The target was a bacterial Cupin 2 conserved barrel domain-containing protein.

Target sequence: MNVYQDIPAALADELIQTLAGAGGVRIERIVSRGHSSPPGFWYEQAEHEWVLLLKGEACLRFERGDRMLLLIEGDHVTIPAGERHRVEWTRNDGTDTIWLAVFYAQATADK

Starting binder sequence: GKKKLLHEIEVDLKAKSISEEDVEEVLKKLPKEDAYKARKIVEIALNLAKKYKSNRLYIVEVEISDGKILRLENRVDKEENKLYIEAYIVDQ

In silico complex, binder last:
């Protein structure tokens, strides 16, 4: 499968697709097309999230410190479990913003 | 983290575009590979200032080379009724 392909021409909401998952890890492709979090909405997740921007541009907003983080193609960030955040905006000119997200539990003692 | 001021931009709410002088002052203190991100984040900060004419503080950041953070903060001078954007390097 190619993460840059098979994106619908019409996209009312973000497209979220699980690419792989096992052992407490979930990998998703997320496609935004100008989508942003609704007013007052904050993600607050039990998992750590590492996210890579494969294409496009986005701005995340973190509730702690009232901070905005610009991501462009190739940028990545780890959002710790419990860190409240939202998508402030994604590039809104018809360009797809493609995220690769990896959700995982806090690190355990590996063998 | 500790922050180091690079440049202060006085916001001109009537200007059509970014002052190239202000952008150049920020870029002079950064590696060339950070130029696109620096220009972009200054544009974002100025657009926020124009849209909201802000009476509140907010922070816009982007990670640049060597794991450093370029941070733009707005500042309001109520006595002179002026808006500023201050550009910082922040250590992680």
């Amino acid at each position: 499968m190619n993460v840059y392909q098979d994106i619908p021409a019409a996209l009312a909401d973000e497209l979220i697709q699980t690419l792989a998952g096992a052992g407490g890890v979930r990998i998703e492709r997320i496609v935004s097309r100008g989508h942003s979090s609704p007013p007052g909405f904050w993600y607050e997740q039990a998992e750590h999230e590492w996210v890579l921007l494969l294409k496009g541009e986005a701005c995340l907003r973190f509730e702690r410190g009232d901070r905005m983080l610009l991501l462009i193609e190739g940028d990545h960030v780890t959002i710790p479990a419990g860190e409240r955040h939202r998508v402030e905006w994604t590039r809104n000119d018809g360009t797809d913003t493609i995220w690769l997200a990896v959700f995982y539990a806090q690190a355990t003692a590996d063998k | 983290g500790k922050k180091k001021l690079l440049h202060e931009i006085e916001v001109d709410l009537k200007a059509k575009s970014i002052s190239e002088e202000d952008v150049e002052e920020v870029l002079k203190k950064l590696p060339k590979e950070d130029a696109y991100k620096a220009r972009k984040i200054v544009e974002i900060a100025l657009n926020l200032a124009k849209k909201y004419k802000s009476n509140r503080l907010y922070i816009v950041e982007v990670e640049i080379s060597d794991g450093k953070i370029l941070r733009l903060e707005n500042r309001v001078d109520k006595e002179e009724n002026k808006l500023y954007i201050e550009a910082y390097i922040v250590d992680q």

All structures and effects on binding described here were inferred by computation, not observed in experiments.

The first design carried I59W, which was predicted to diminish binding, so the starting binder remained the running best. I59, in the binder's second strand, had made a backbone-to-backbone hydrogen bond with target M68. With tryptophan, the binder could not be placed reliably on the target. The bulky ring may have interfered with strand pairing, but there were no dependable contacts to check this against.

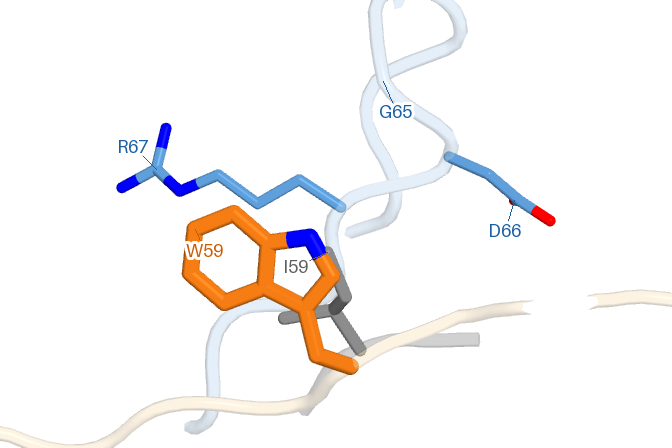
I59W near target G65, D66 and R67, with the old side chain in gray, the new one in orange and target residues in blue. The close-ups each come from a single predicted structure, whose polar contacts are dashed; the discussion ignores those that don't recur across predictions.

With V62Q, farther along the same strand, predicted affinity fell sharply. Valine had rested against target L70, whereas the glutamine design had no trustworthy bound arrangement. A longer, polar side chain was probably a poor match for that nonpolar spot.

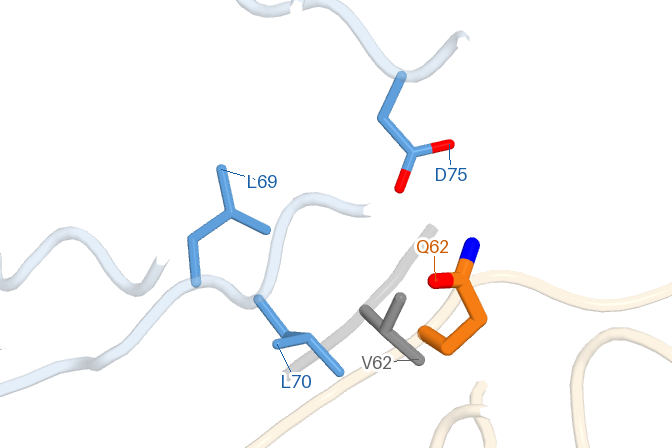
V62Q beside target L69, L70 and D75.

At the same position, V62A was predicted to boost binding greatly. Alanine still touched target L70, but the packing around that leucine shifted: binder I41 came into contact and binder I44 drew away. Binder R71 also no longer sat close to the like-charged target R67. Taken with the glutamine result, this suggested that a small side chain let the two surfaces settle together more comfortably. The V62A design became the running best.

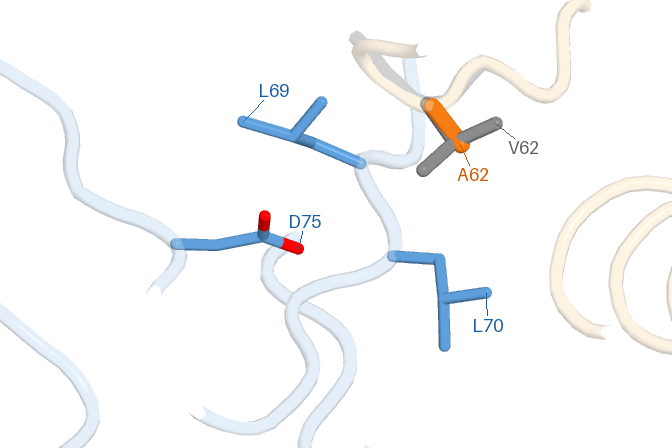
V62A with target L69, L70 and D75.

Adding V60I, also in the second strand, left predicted affinity about the same. Valine had only grazed target M68, and isoleucine lay more fully against it, while binder I44 replaced I41 against target L70. The extra methyl group seemed to be tolerated without net benefit, and valine was kept.

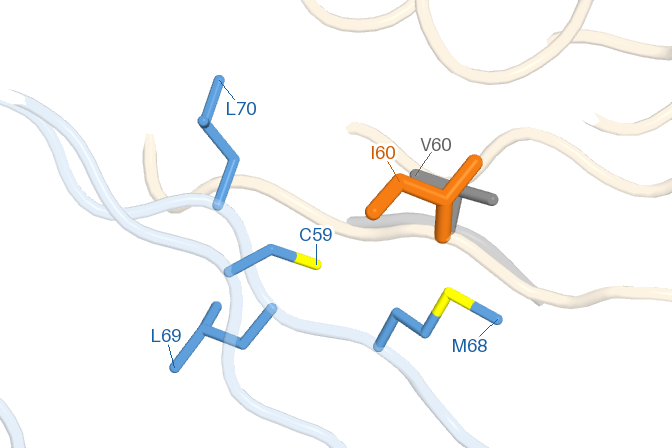
V60I among target C59, M68, L69 and L70.

The design with L48T, in the binder's second helix, was expected to be a stronger binder than the running best. Threonine contacted target M68 as leucine had, and binder Y58 now leaned on that methionine too. The shorter side chain may have made room for the tyrosine ring. L48T joined V62A in the running best.

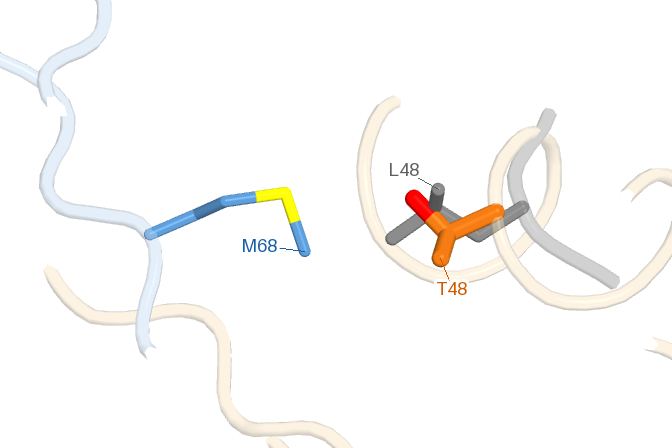
L48T next to target M68.

K37F, in the same helix, was predicted to diminish binding severely. Lysine had laid its hydrocarbon stem against target I72 and formed a salt bridge with target D75. Phenylalanine held no consistent contact, and the binder sat differently on the target. An aromatic ring could supply nonpolar surface but no positive charge, which probably accounted for the loss.

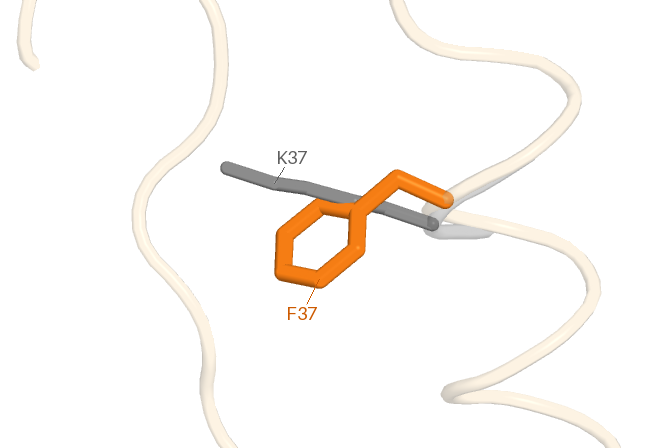
K37F, with the earlier binder overlaid on the new placement and no target residue near enough to show.

I59W was then made in the binder carrying V62A and L48T, and predicted affinity fell steeply. Isoleucine and tryptophan alike formed backbone hydrogen bonds with target D66 and M68 and lay against target R67. The contacts therefore did not explain the drop, although tryptophan had now been unfavorable in both backgrounds.

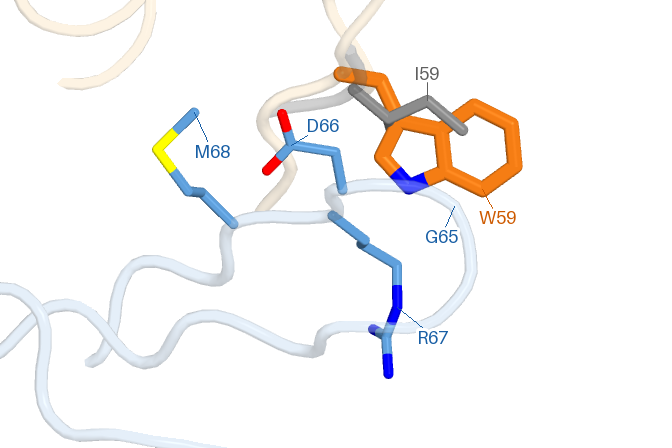
I59W alongside target G65, D66, R67 and M68.

Y36N, in the second helix, gave what was expected to be a much weaker binder. Tyrosine had donated or accepted a hydrogen bond at target E57 while resting against both E57 and I72. Asparagine made no lasting contact, and binder I41 lost its hold on target L70. Although polar, asparagine apparently lacked the reach and broad surface of the tyrosine ring.

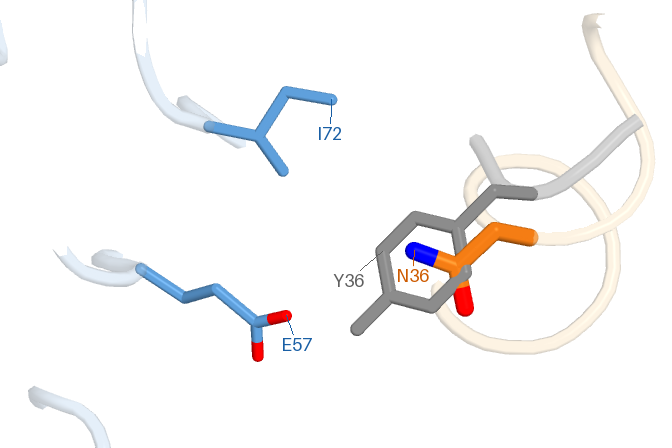
Y36N with target E57 and I72.

Predicted affinity fell a long way with V60L. Leucine still met target M68, as valine did in the running best, but binder I59 lost its backbone hydrogen bond to target D66, and binder Y36 no longer pressed against target E57. Valine and the tolerated isoleucine both branch at the beta carbon, a shape that favors strands. Leucine, branching farther out, may have disturbed the pairing.

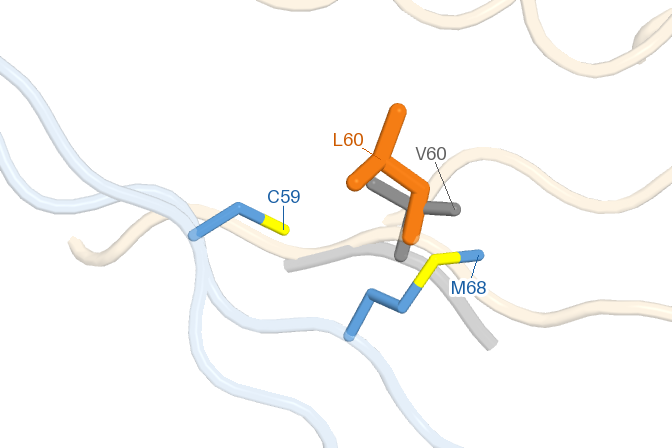
V60L near target C59 and M68.

In the second helix, I44T was predicted to diminish binding greatly. In the running best, isoleucine spanned target L70 and W89, but threonine reached only W89. Packing was also lost between binder Y36, K40 and Y58 and target E57, L70 and M68, respectively. In exchange, K40 lay against E57, and target E88 gained a salt bridge from binder K51 and a hydrogen bond from binder Y52. These largely polar gains seemed unable to replace the hydrophobic packing.

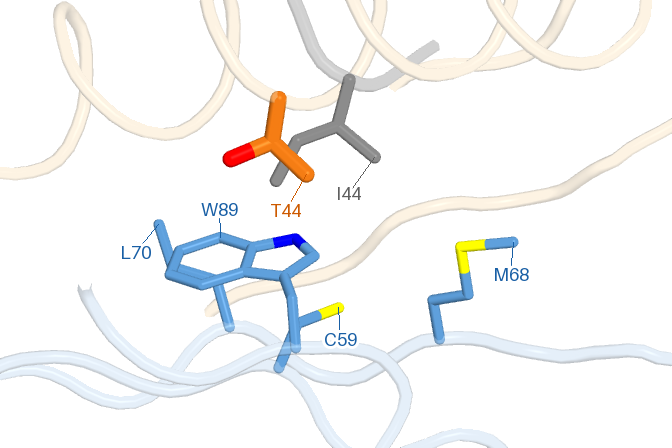
I44T among target C59, M68, L70 and W89.

The K37H design was expected to be a far weaker binder than the running best. Histidine preserved the contact with target I72 but offered target D75 a hydrogen bond in place of lysine's salt bridge. Because histidine is mostly uncharged at neutral pH, the result suggested that touching the same partners was not enough without the charge or reach of lysine.

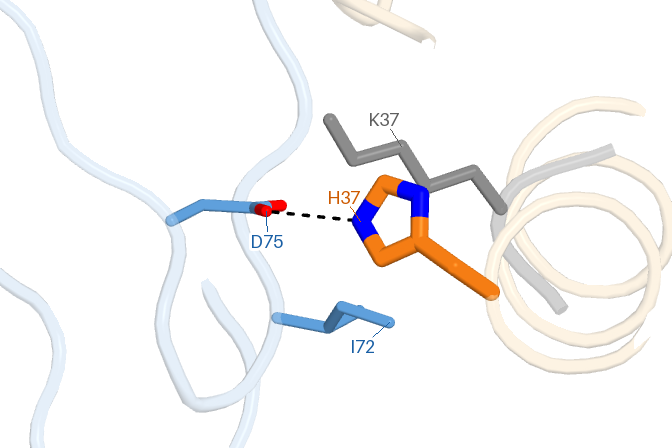
K37H by target I72 and D75, with the earlier binder overlaid on the new placement.

With K37M, predicted affinity fell heavily. No reliable complex emerged in which to look for lysine's former contacts with target I72 and D75. Methionine resembles lysine in being long and flexible but is neutral, so this design again pointed to the importance of the salt bridge.

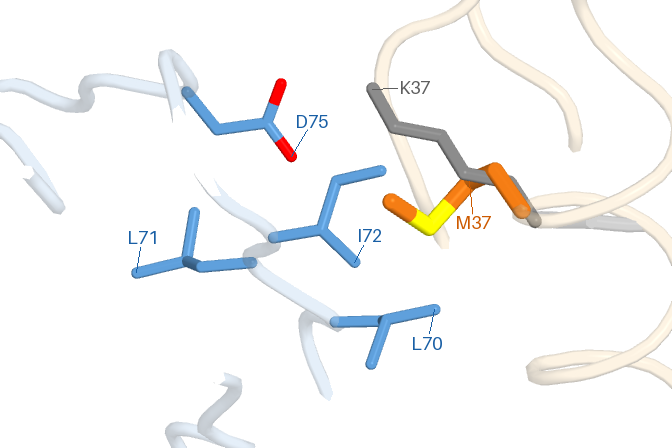
K37M superimposed on the earlier design's placement, with target L70, L71, I72 and D75.

Back in the second strand, V60R was predicted to diminish binding. Arginine retained valine's contact with target M68 and added a salt bridge to target D66 and a hydrogen bond to that residue's backbone. However, it also approached the positively charged target R61, while binder I41 and Y58 lost their packing against target L70 and M68, respectively. Repulsion, looser packing and the loss of beta branching plausibly outweighed the new bonds.

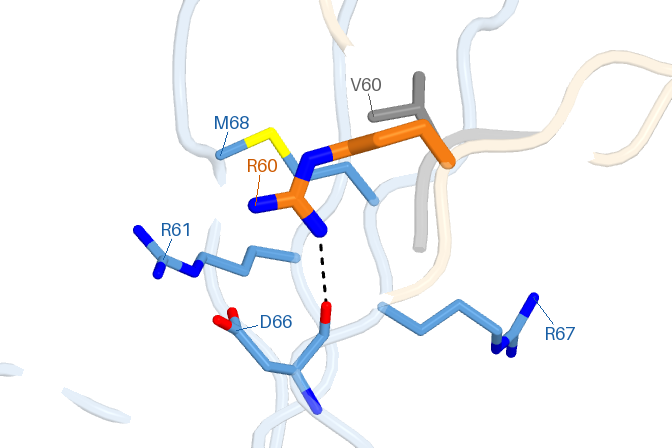
V60R with target R61, D66, R67 and M68.

Y58H, in the same strand, made predicted affinity fall sharply. Tyrosine had lain across target D66 and M68, whereas histidine merely brushed D66. The neighboring binder residue, I59, also lost its backbone hydrogen bond to D66. The larger ring may thus have both covered the methionine and steadied this end of the paired strands.

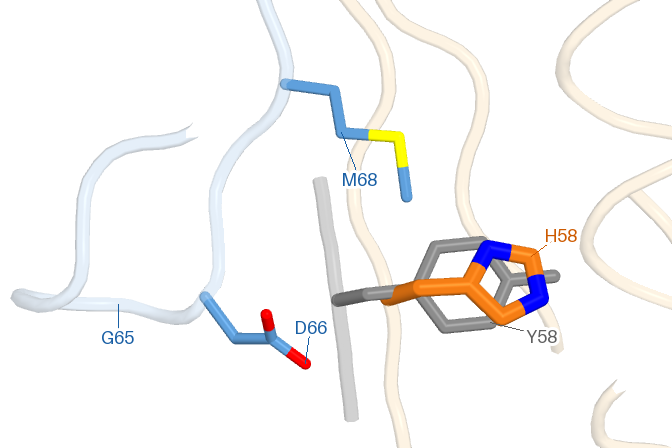
Y58H beside target G65, D66 and M68.

One position earlier, L57R yielded a design expected to be a weaker binder. Leucine had made only glancing contact with target G65 and D66, and arginine just skimmed D66 without forming a salt bridge. Such marginal contacts gave no clear reason for the decline.

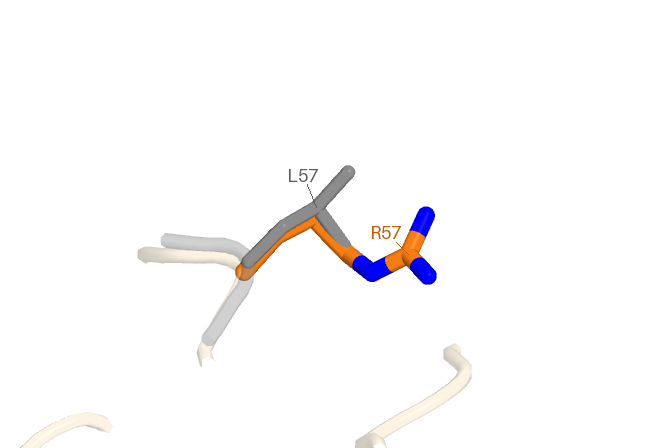
L57R, with no target residue close enough to be drawn.

With E63Q, farther along the second strand, predicted affinity rose. Glutamate had scarcely reached target H76, while glutamine formed a hydrogen bond with its backbone. An amide can donate a hydrogen bond where a carboxylate cannot, which may explain the gain. Removing a negative charge near target D75 could also have helped. E63Q was carried forward in the running best.

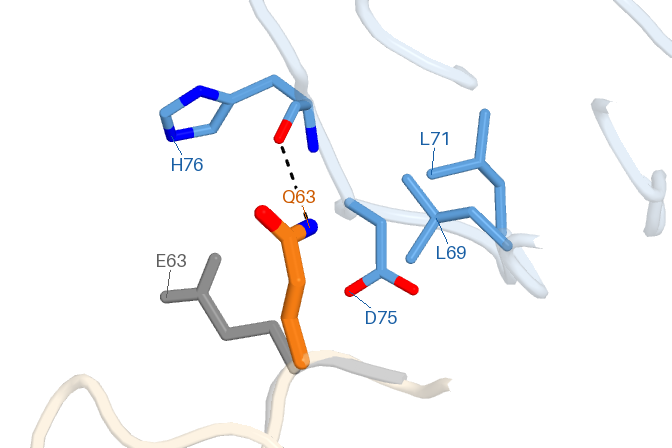
E63Q among target L69, L71, D75 and H76.

On that background, K37W was predicted to diminish binding drastically. Lysine had been lying against target L70 and I72 while pairing with target D75, and with tryptophan no dependable binding arrangement was found. Like the other replacements at this position, it lacked a firm positive charge, and its bulk may have added to the cost.

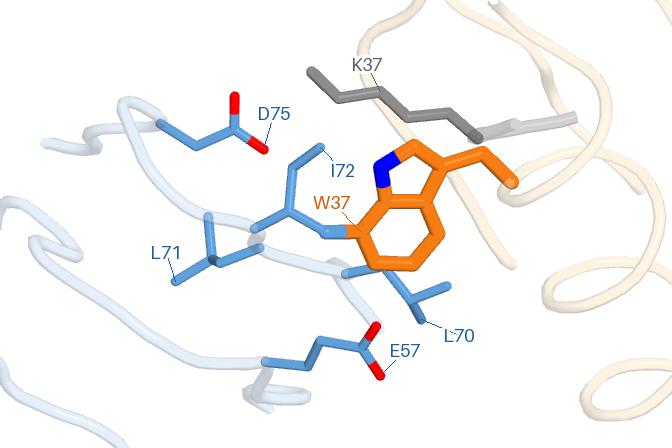
K37W near target E57, L70, L71, I72 and D75.

The design carrying Y36I was expected to be a much weaker binder. Tyrosine's hydrogen bond to target E57 and its packing against E57 and I72 disappeared, and isoleucine found no stable partner. Binder K37 also lost contact with target L70, binder K40 with target W89, and binder Y52 its hydrogen bond to target D66. Since neither asparagine nor isoleucine could stand in, the site seemed to need tyrosine's combination of a ring and a polar tip.

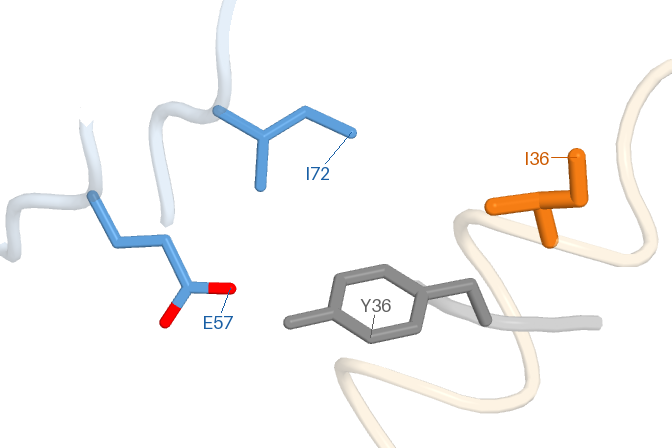
Y36I beside target E57 and I72.

The best design overall combined V62A, L48T and E63Q. It was expected to be a far stronger binder than the starting design, and its interface was predicted with confidence.

Final binder sequence: GKKKLLHEIEVDLKAKSISEEDVEEVLKKLPKEDAYKARKIVEIALNTAKKYKSNRLYIVEAQISDGKILRLENRVDKEENKLYIEAYIVDQ

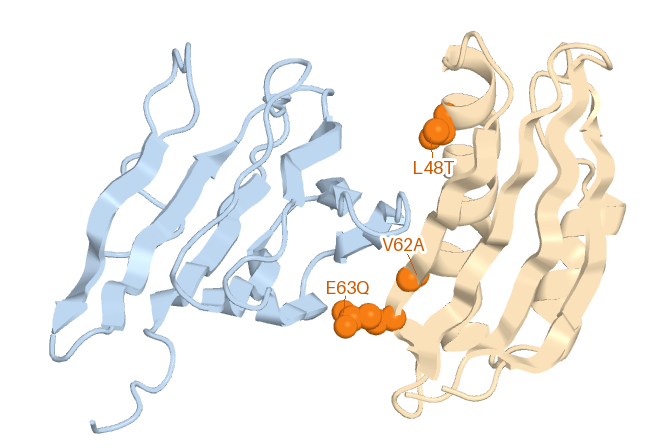
The whole final complex, with the target in pale blue, the binder in pale orange and the side chains changed by L48T, V62A and E63Q as orange spheres.

Against this target, the predictions favored a binder strand paired with the target's, through backbone hydrogen bonds from binder I59 and E61 to target D66, M68 and L70. Along that binder strand, they preferred tyrosine over histidine at 58, isoleucine over tryptophan at 59, beta-branched valine or isoleucine at 60, a small alanine at 62 and a neutral amide at 63. Salt bridges from binder R56 to target D66 and from binder E61 to target R67 accompanied the pairing, although neither position was varied.

On the binder's second helix, the predictions favored tyrosine at 36 to reach target E57 and I72, lysine at 37 to pair with target D75, hydrophobic isoleucine at 44 to cover target L70 and W89, and compact threonine at 48 beside target M68. Binder K40, also left unvaried, supplied a salt bridge to target E57. The changes to avoid, by these predictions, were removing the charge at binder position 37, shrinking the side chains at 36, 44 or 58, adding bulk at 59 or 62, and introducing leucine at 60 or arginine at 57 or 60.